The target is the DNA mimic protein DMP19 C-terminal domain-containing protein from Actinomycetes: MTPLIDALTVRAIHAYEREDASALPGLRSLGAVMALHGISENGGLVGGGIENRFFSENVPSIDDAVEGYRWLGLSDVAGLVARARDEYLRFRPTGREELSDADAALWDQLDSEFFRVAHLERLEAAVAARLHQIAPELLPS

The starting design is a 66-residue minibinder of three helices: MTEDEIRKAKLARAILNSSEEDQRQLKHYKEVVRKSKSPAEAAEARKKIQEILANQFAQLNAVLEE

Folding the sequences together gives this model.
């Protein structure tokens, strides 16, 4: 159950994508993270979160998500996302390459590790701990 | 949150998590990019991928602006 994530995801992504300077920096950081997380949840980290960003020429948003995870205190997830970006560039430098068996196994390993460590309950706890820097209006009375 | 605000947040989350149909189409067009011998067919498939991804954000904006 993730009530803060449920309440904030849309606002956060909107603040990030519009580069809204009036929004709290923590809200924009959460936005960068949630934009990557959302597409990765059903498509996997490497195919959903990374490869799609290369196809849409939105590679800088991967770095923004890495920094957002790091700011939230989820440095293991940040490192995993950064590694997945680097490995994808090796796997498919033009987007057309066939994967070796070893690289396909590594792709699957990266996806599995992301699902294991980047679950929404961790994000909920990280947001709650930093709520005054993200959305102080949601703090208890 | 009001009931209406909760409903909008859940709808927007569903849009952002990508539908099963969007996932199927993305997989399909990525295979076209990889396997097509026609540069024009591959370029069109890339354009389809970009449209699918852009439409998710457009749907999100529509929810925010209602």
């Amino acid at each position: 159950m993730t009530p803060l994530i449920d309440a904030l995801t849309v606002r956060a992504i909107h603040a990030y994508e519009r580069e809204d300077a009036s929004a709290l920096p923590g809200l924009r950081s959460l936005g960068a993270v949630m934009a990557l997380h959302g597409i990765s949840e059903n498509g996997g980290l490497v195919g959903g979160g990374i490869e799609n960003r290369f196809f849409s020429e939105n590679v800088p948003s991967i770095d923004d998500a890495v920094e957002g995870y790091r700011w939230l205190g989820l440095s293991d997830v940040a490192g995993l996302v950064a590694r997945a970006r680097d490995e994808y560039l090796r796997f498919r430098p033009t987007g057309r390459e066939e994967l070796s068996d070893a690289d396909a196994a590594l792709w699957d390993q990266l996806d599995s590790e992301f699902f294991r460590v980047a679950h929404l309950e961790r994000l909920e706890a990280a947001v709650a701990a930093r709520l005054h820097q993200i959305a102080p209006e949601l703090l208890p009375s | 949150m009001t009931e209406d605000e909760i409903r909008k947040a859940k709808l927007a989350r569903a849009i952002l998590n990508s539908s099963e149909e969007d996932q199927r189409q993305l997989k399909h067009y990525k295979e076209v990019v990889r396997k097509s011998k026609s540069p024009a067919e591959a370029a069109e498939a890339r354009k389809k991928i970009q449209e699918i991804l852009a439409n998710q954000f457009a749907q999100l904006n529509a929810v925010l602006e209602e």

The site is mostly helical. At one end, the target's Ala7, Val10 and Ile13 offer nonpolar surface on a helix that also bears Arg18. In the middle lie its Gly38, Ile39, Glu41 and Asn42. At the other end, its Glu51, Asn52 and Phe55 adjoin a loop carrying Arg92 and Arg96. All structures and binding outcomes here come from computation, not measurement. Each variant of the binder is compared with the incumbent, the best design so far.

The first variant combines M1V and I6Q. The binder's Met1 rests on target Ala7, while its Ile6 has no steady partner. Predicted affinity is essentially unchanged, and the starting design stays. Val1 keeps the Ala7 contact and Gln6 remains unengaged, though the binder loses some packing on target Thr9 and Ile13.

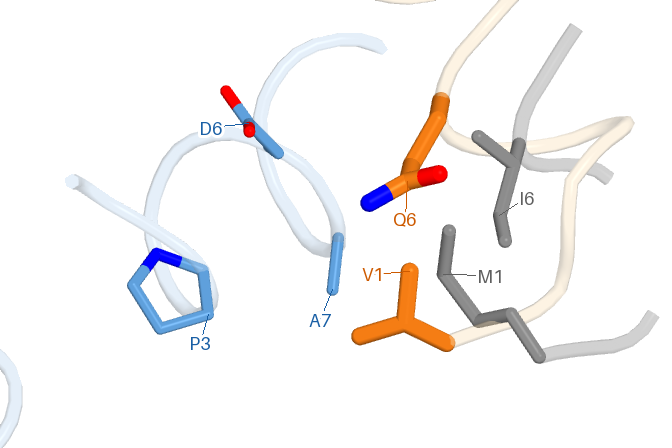
M1V and I6Q are shown with target Pro3, Asp6 and Ala7, with old side chains in gray, new ones in orange and target residues in blue. In every panel, a dashed line is a polar contact in that particular model; some don't hold up in repeat predictions, and the text doesn't count them.

H28Y alters a histidine in binder helix 2 that makes no lasting contact with the target. The mutation leaves predicted affinity about level and is not kept. Tyrosine finds no partner either, which probably explains the indifference.

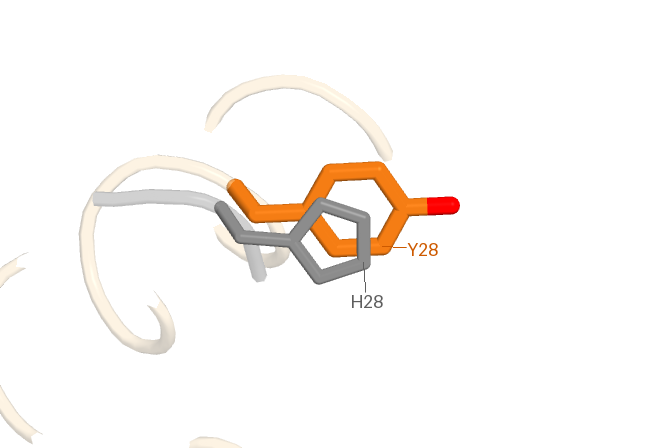
H28Y is shown with no target residue near enough to draw.

S18N and P39D come together. Binder Ser18, in the loop after helix 1, hydrogen-bonds through its backbone to target Asn42, and Pro39 in binder helix 3 touches nothing steadily. Predicted affinity increases, and this variant becomes the incumbent. Asn18 retains the backbone bond and leans on target Ile39, while Asp39 grazes target Arg96. Added packing or attraction between opposite charges could be responsible, and this comparison cannot separate them.

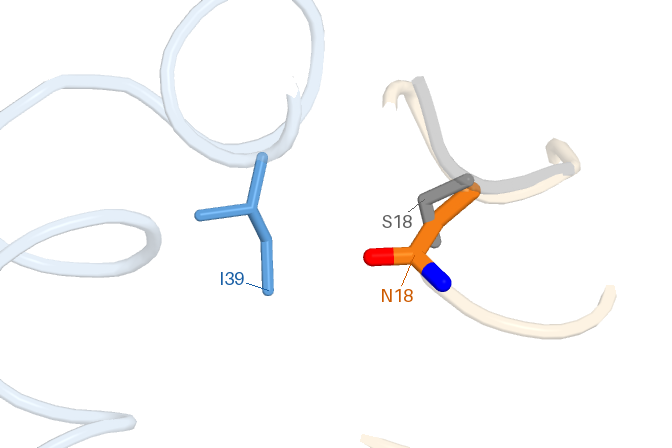
S18N is shown beside target Ile39.

The next variant carries L16M and R46M. Leu16 in binder helix 1 lies against target Ile13 and Gly38 and shares a backbone hydrogen bond with Ile39. Arg46 in binder helix 3 covers target Phe55 and bonds to the Thr94 backbone, close to the like charge of Arg96. Predicted affinity decreases sharply, so both are dropped. Met16 keeps the backbone bond but shifts from Ile13 to target Ala35, and Met46 retains only Phe55. Methionine cannot replace arginine as a hydrogen-bond donor, a plausible cost, although either mutation may be at fault.

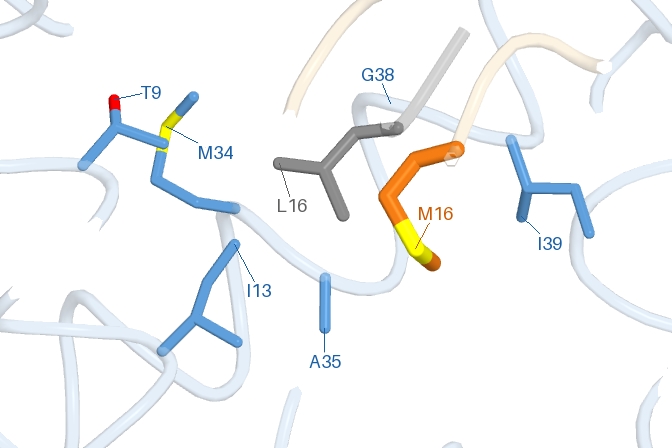
L16M is shown among target Thr9, Ile13, Met34, Ala35, Gly38 and Ile39.

D39Q replaces the binder aspartate that grazes target Arg96 with a neutral amide. Predicted affinity decreases, and Asp39 stays. Glutamine has no steady contact, and binder Gln23 comes away from target Asn42. Since charges attract without close packing, the result suggests that even a loosely placed carboxylate is useful near Arg96.

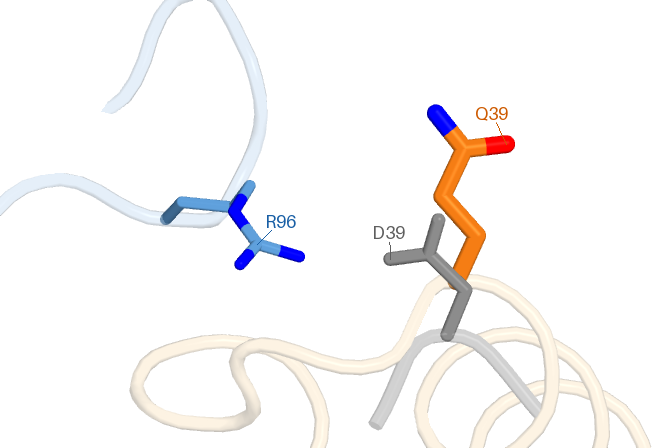
D39Q is shown with target Arg96.

E65D shortens an acidic side chain at the end of binder helix 3. Glu65 pairs with target Arg18 in the starting design but has no steady contact in the incumbent. There is no appreciable change in predicted affinity, and the incumbent stands. Asp65 only brushes Arg18, apparently too lightly to matter.

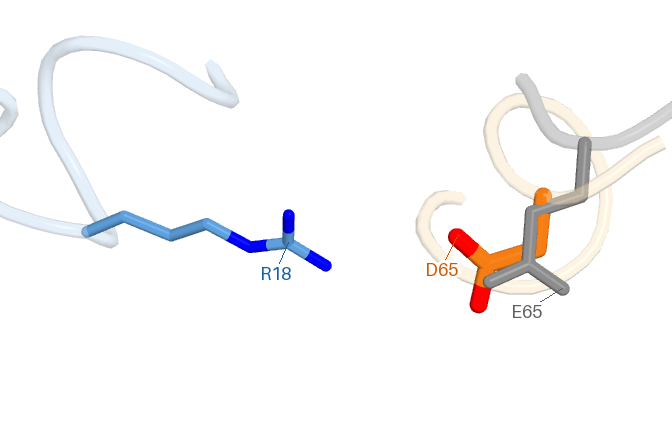
E65D is shown with target Arg18.

K30R and K35L both fall in binder helix 2. Lys30 forms a salt bridge with target Glu51, hydrogen-bonds to Asn52 and the Gly47 backbone, and lies along Phe55. Lys35 just reaches target Glu98. A large decrease in predicted affinity rules the pair out. Arg30 keeps the same neighbors but loses the bond to Gly47, and Leu35 is unengaged. The binder's Arg46 and Gln50 also lose their bonds to the target backbone, and its Leu53 leaves Asn52. The bulkier guanidinium may fit poorly where lysine's compact amine sits, though K35L could contribute.

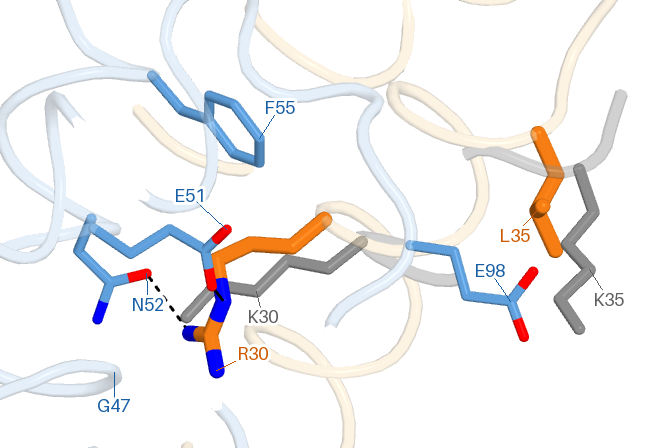
K30R and K35L are shown with target Gly47, Glu51, Asn52, Phe55 and Glu98.

N17Q lengthens an amide in binder helix 1. Asn17 touches and hydrogen-bonds to target Glu41, while its backbone bonds to target Asn42. Predicted affinity holds about steady, and asparagine is retained. Glutamine reproduces these contacts, so the site seems to have room for an extra methylene.

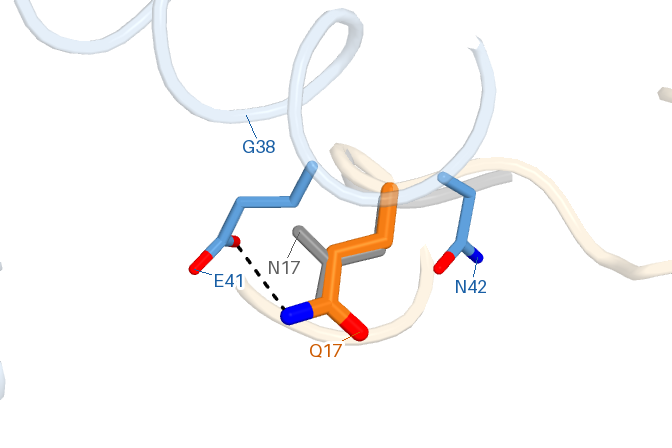
N17Q is shown with target Gly38, Glu41 and Asn42.

M1V and E65D are now paired, at opposite ends of the binder. Met1 rests on target Ala7, and Glu65 lacks a steady partner. Predicted affinity increases greatly, making this the new incumbent. Val1 stays on Ala7, and Asp65 forms a salt bridge with target Arg18. Elsewhere, binder Asp39 pairs with target Arg96, binder Ala9 meets target Thr9, and binder Asn17 bonds to the backbone of target Gly38. The binder gives up the backbone bond of its Leu16 and the contact of its Val33 with target Phe55. Neither mutation helped in its earlier setting, so the gain may reflect a joint reseating of the binder.

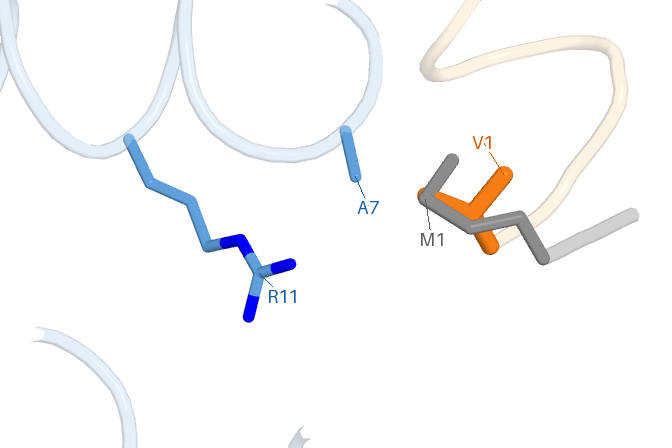
M1V is shown with target Ala7 and Arg11.

L53T changes a leucine in binder helix 3 that sits against target Asn52 and Ser56. Predicted affinity decreases steeply, and the variant is discarded. No reliable bound arrangement emerges, so new contacts cannot be assigned. Threonine is shorter, more polar and less suited to a helix, and may undermine both packing and fold.

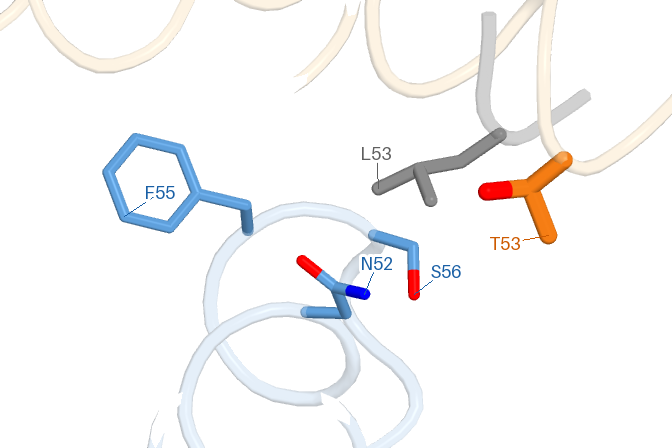
L53T is shown with target Asn52, Phe55 and Ser56.

Another variant joins V1I to Q23T. Binder Val1 touches target Ala7, and Gln23 in binder helix 2 lies against target Asn42. The result is a marked decrease in predicted affinity, and neither is kept. Ile1 still meets Ala7, and Thr23 hydrogen-bonds to Asn42. Binder Asn17 rearranges, trading its side-chain bonds to target Gly38 and Glu41 for other contacts. That disturbance may outweigh the new bond, but it cannot be traced to either mutation alone.

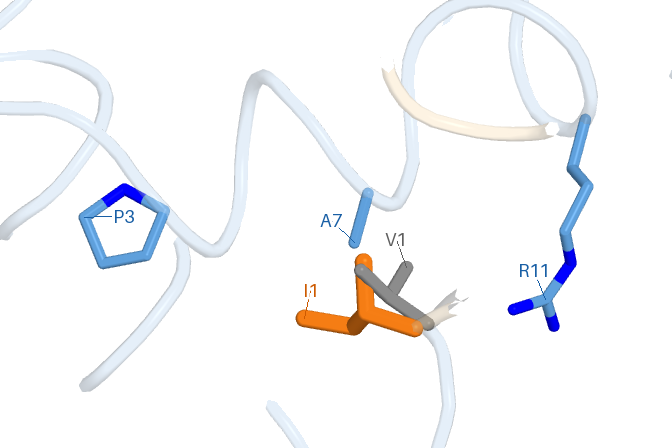
V1I is shown with target Pro3, Ala7 and Arg11.

L60P replaces a leucine in binder helix 3 that only skims target Ile13. Predicted affinity decreases heavily, so leucine remains. Pro60 contacts target Val10, while the binder's Val1, Ala9 and Leu16 each lose packing. Proline lacks the backbone amide hydrogen that a helix needs, and a distorted helix 3 could displace helix 1.

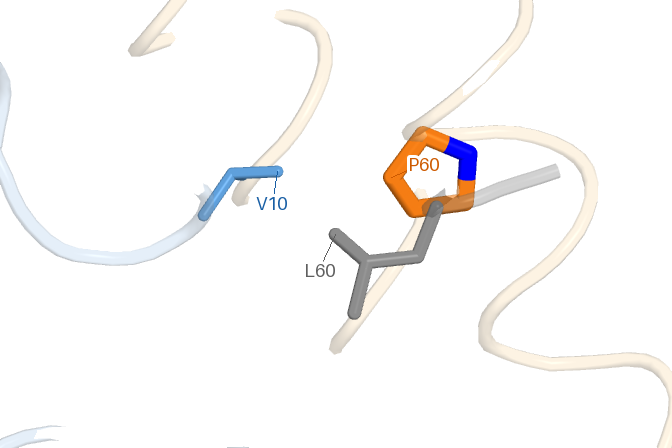
L60P is shown with target Val10, the old binder overlaid on the new pose.

L26P and K30E alter binder helix 2. Leu26 lightly touches target Asn52, and Lys30 engages target Gly47, Glu51, Asn52 and Phe55. With both mutations, predicted affinity decreases greatly, and the incumbent stands. The binder cannot be placed on the target with confidence. A carboxylate facing Glu51 and a proline within a helix are each credible causes.

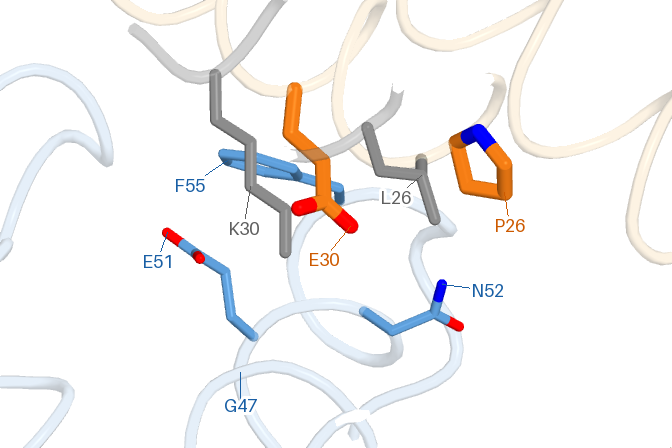
K30E and L26P are shown with target Gly47, Glu51, Asn52 and Phe55.

A42R enlarges an alanine in binder helix 3 that makes glancing contact with target Arg96. It brings a large decrease in predicted affinity and is set aside. Arg42 presses against Arg96, and the salt bridge from binder Asp39 to that residue disappears. Crowding and repulsion between positive charges are the likely reasons.

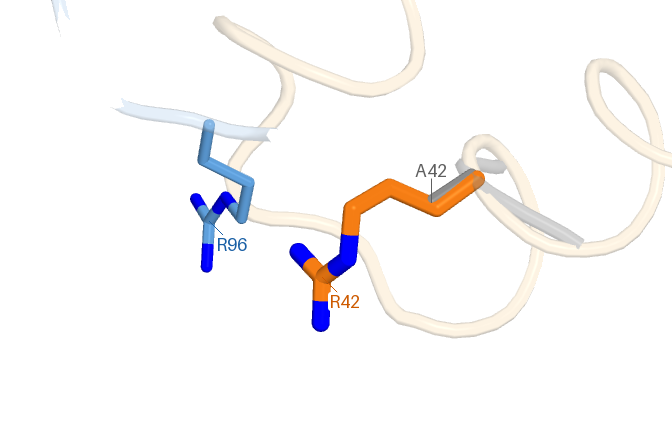
A42R is shown with target Arg96, the old binder overlaid on the new pose.

R34W exchanges an arginine in binder helix 2 that lies against target Arg92 and Arg96. Predicted affinity scarcely moves, and Arg34 stays. Tryptophan covers both arginines and reaches target Glu98, but binder Arg46 loses its bond to target Thr94, and binder Leu64 leaves target Val10. These losses may offset the relief from like-charge repulsion.

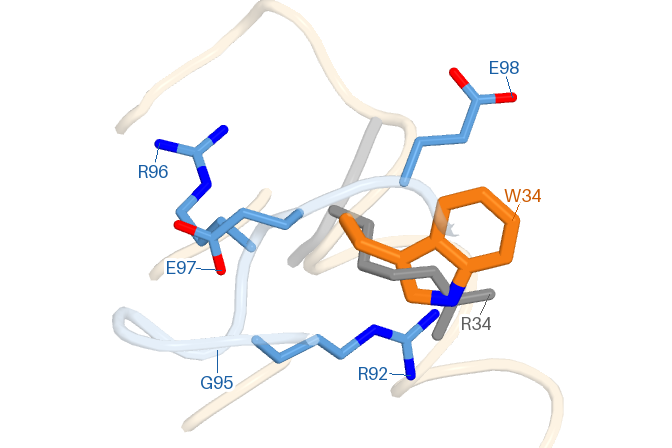
R34W is shown with target Arg92, Gly95, Arg96, Glu97 and Glu98.

L16Y and R46F introduce aromatic rings. Binder Leu16 now rests on target Gly38 and Ile39, and binder Arg46 on target Phe55, with its bond to the Thr94 backbone. Predicted affinity decreases strongly, and the pair is rejected. Tyr16 moves to target Ile13 and Ala35 as contacts shift along helix 1, while Phe46 keeps Phe55 without the hydrogen bond. The pattern resembles that of the methionine pair, and again either position could account for it.

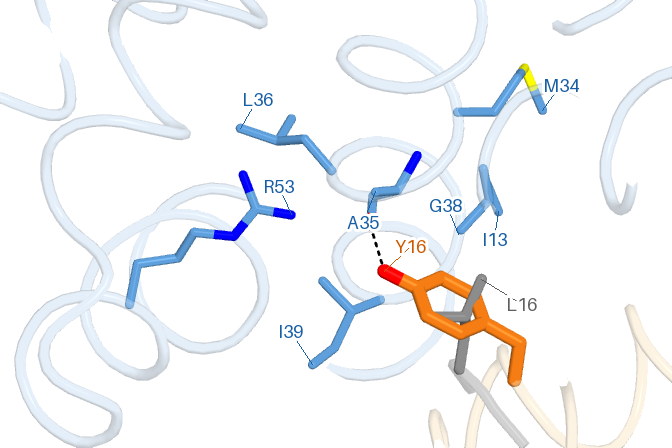
L16Y is shown with target Ile13, Met34, Ala35, Leu36, Gly38, Ile39 and Arg53.

N18S returns serine to the binder loop, where Asn18 now makes only its backbone bond to target Asn42. Predicted affinity increases, and the variant takes over as incumbent. Ser18 makes the same bond, and binder Val33 regains target Phe55. That packing also returned in much poorer variants, so the contacts do not clearly explain the gain. The result hints that Asp39 drove the earlier improvement with S18N and P39D, although the background has since changed.

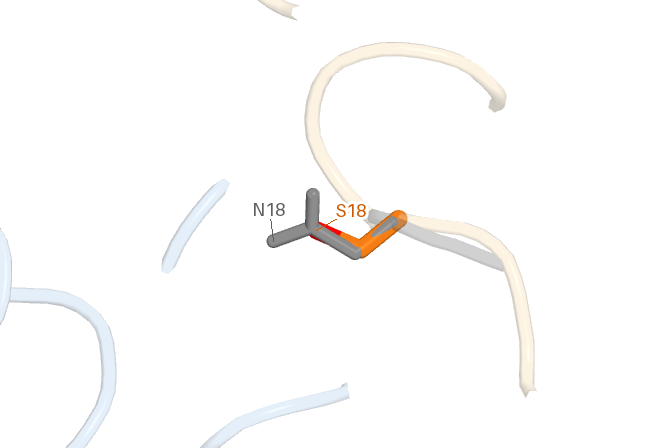
N18S is shown with no target residue close enough to draw.

This is the best design overall, differing from the start by M1V, P39D and E65D, with far higher predicted affinity and a confidently modelled interface: VTEDEIRKAKLARAILNSSEEDQRQLKHYKEVVRKSKSDAEAAEARKKIQEILANQFAQLNAVLDE

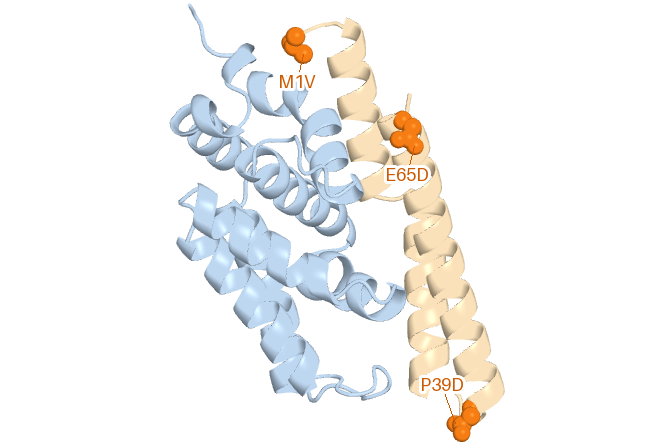
The whole final complex is shown with the target in pale blue, the binder in pale orange and the side chains changed by M1V, P39D and E65D as orange spheres.

The predictions favor a binder that meets the target's Arg96 and Arg18 with aspartates at positions 39 and 65, the latter helping only in company with Val1. Around target Glu51, Asn52 and Phe55, they favor leucine at binder position 53 and, on the evidence of paired mutations, lysine at 30 and arginine at 46, which combine packing with hydrogen bonds to the target backbone. Against the target's stretch from Gly38 to Asn42, the preferred binder has leucine at 16, also judged only from pairs, an amide at 17 and a small serine at 18. Binder positions 28 and 34 tolerate the aromatic residues tried, without benefit. The predictions argue against a bulky positive residue at binder position 42, threonine at 53, proline within the contacting stretches of helix, and replacements at 30 or 46 that keep the packing but surrender a hydrogen bond to the target backbone.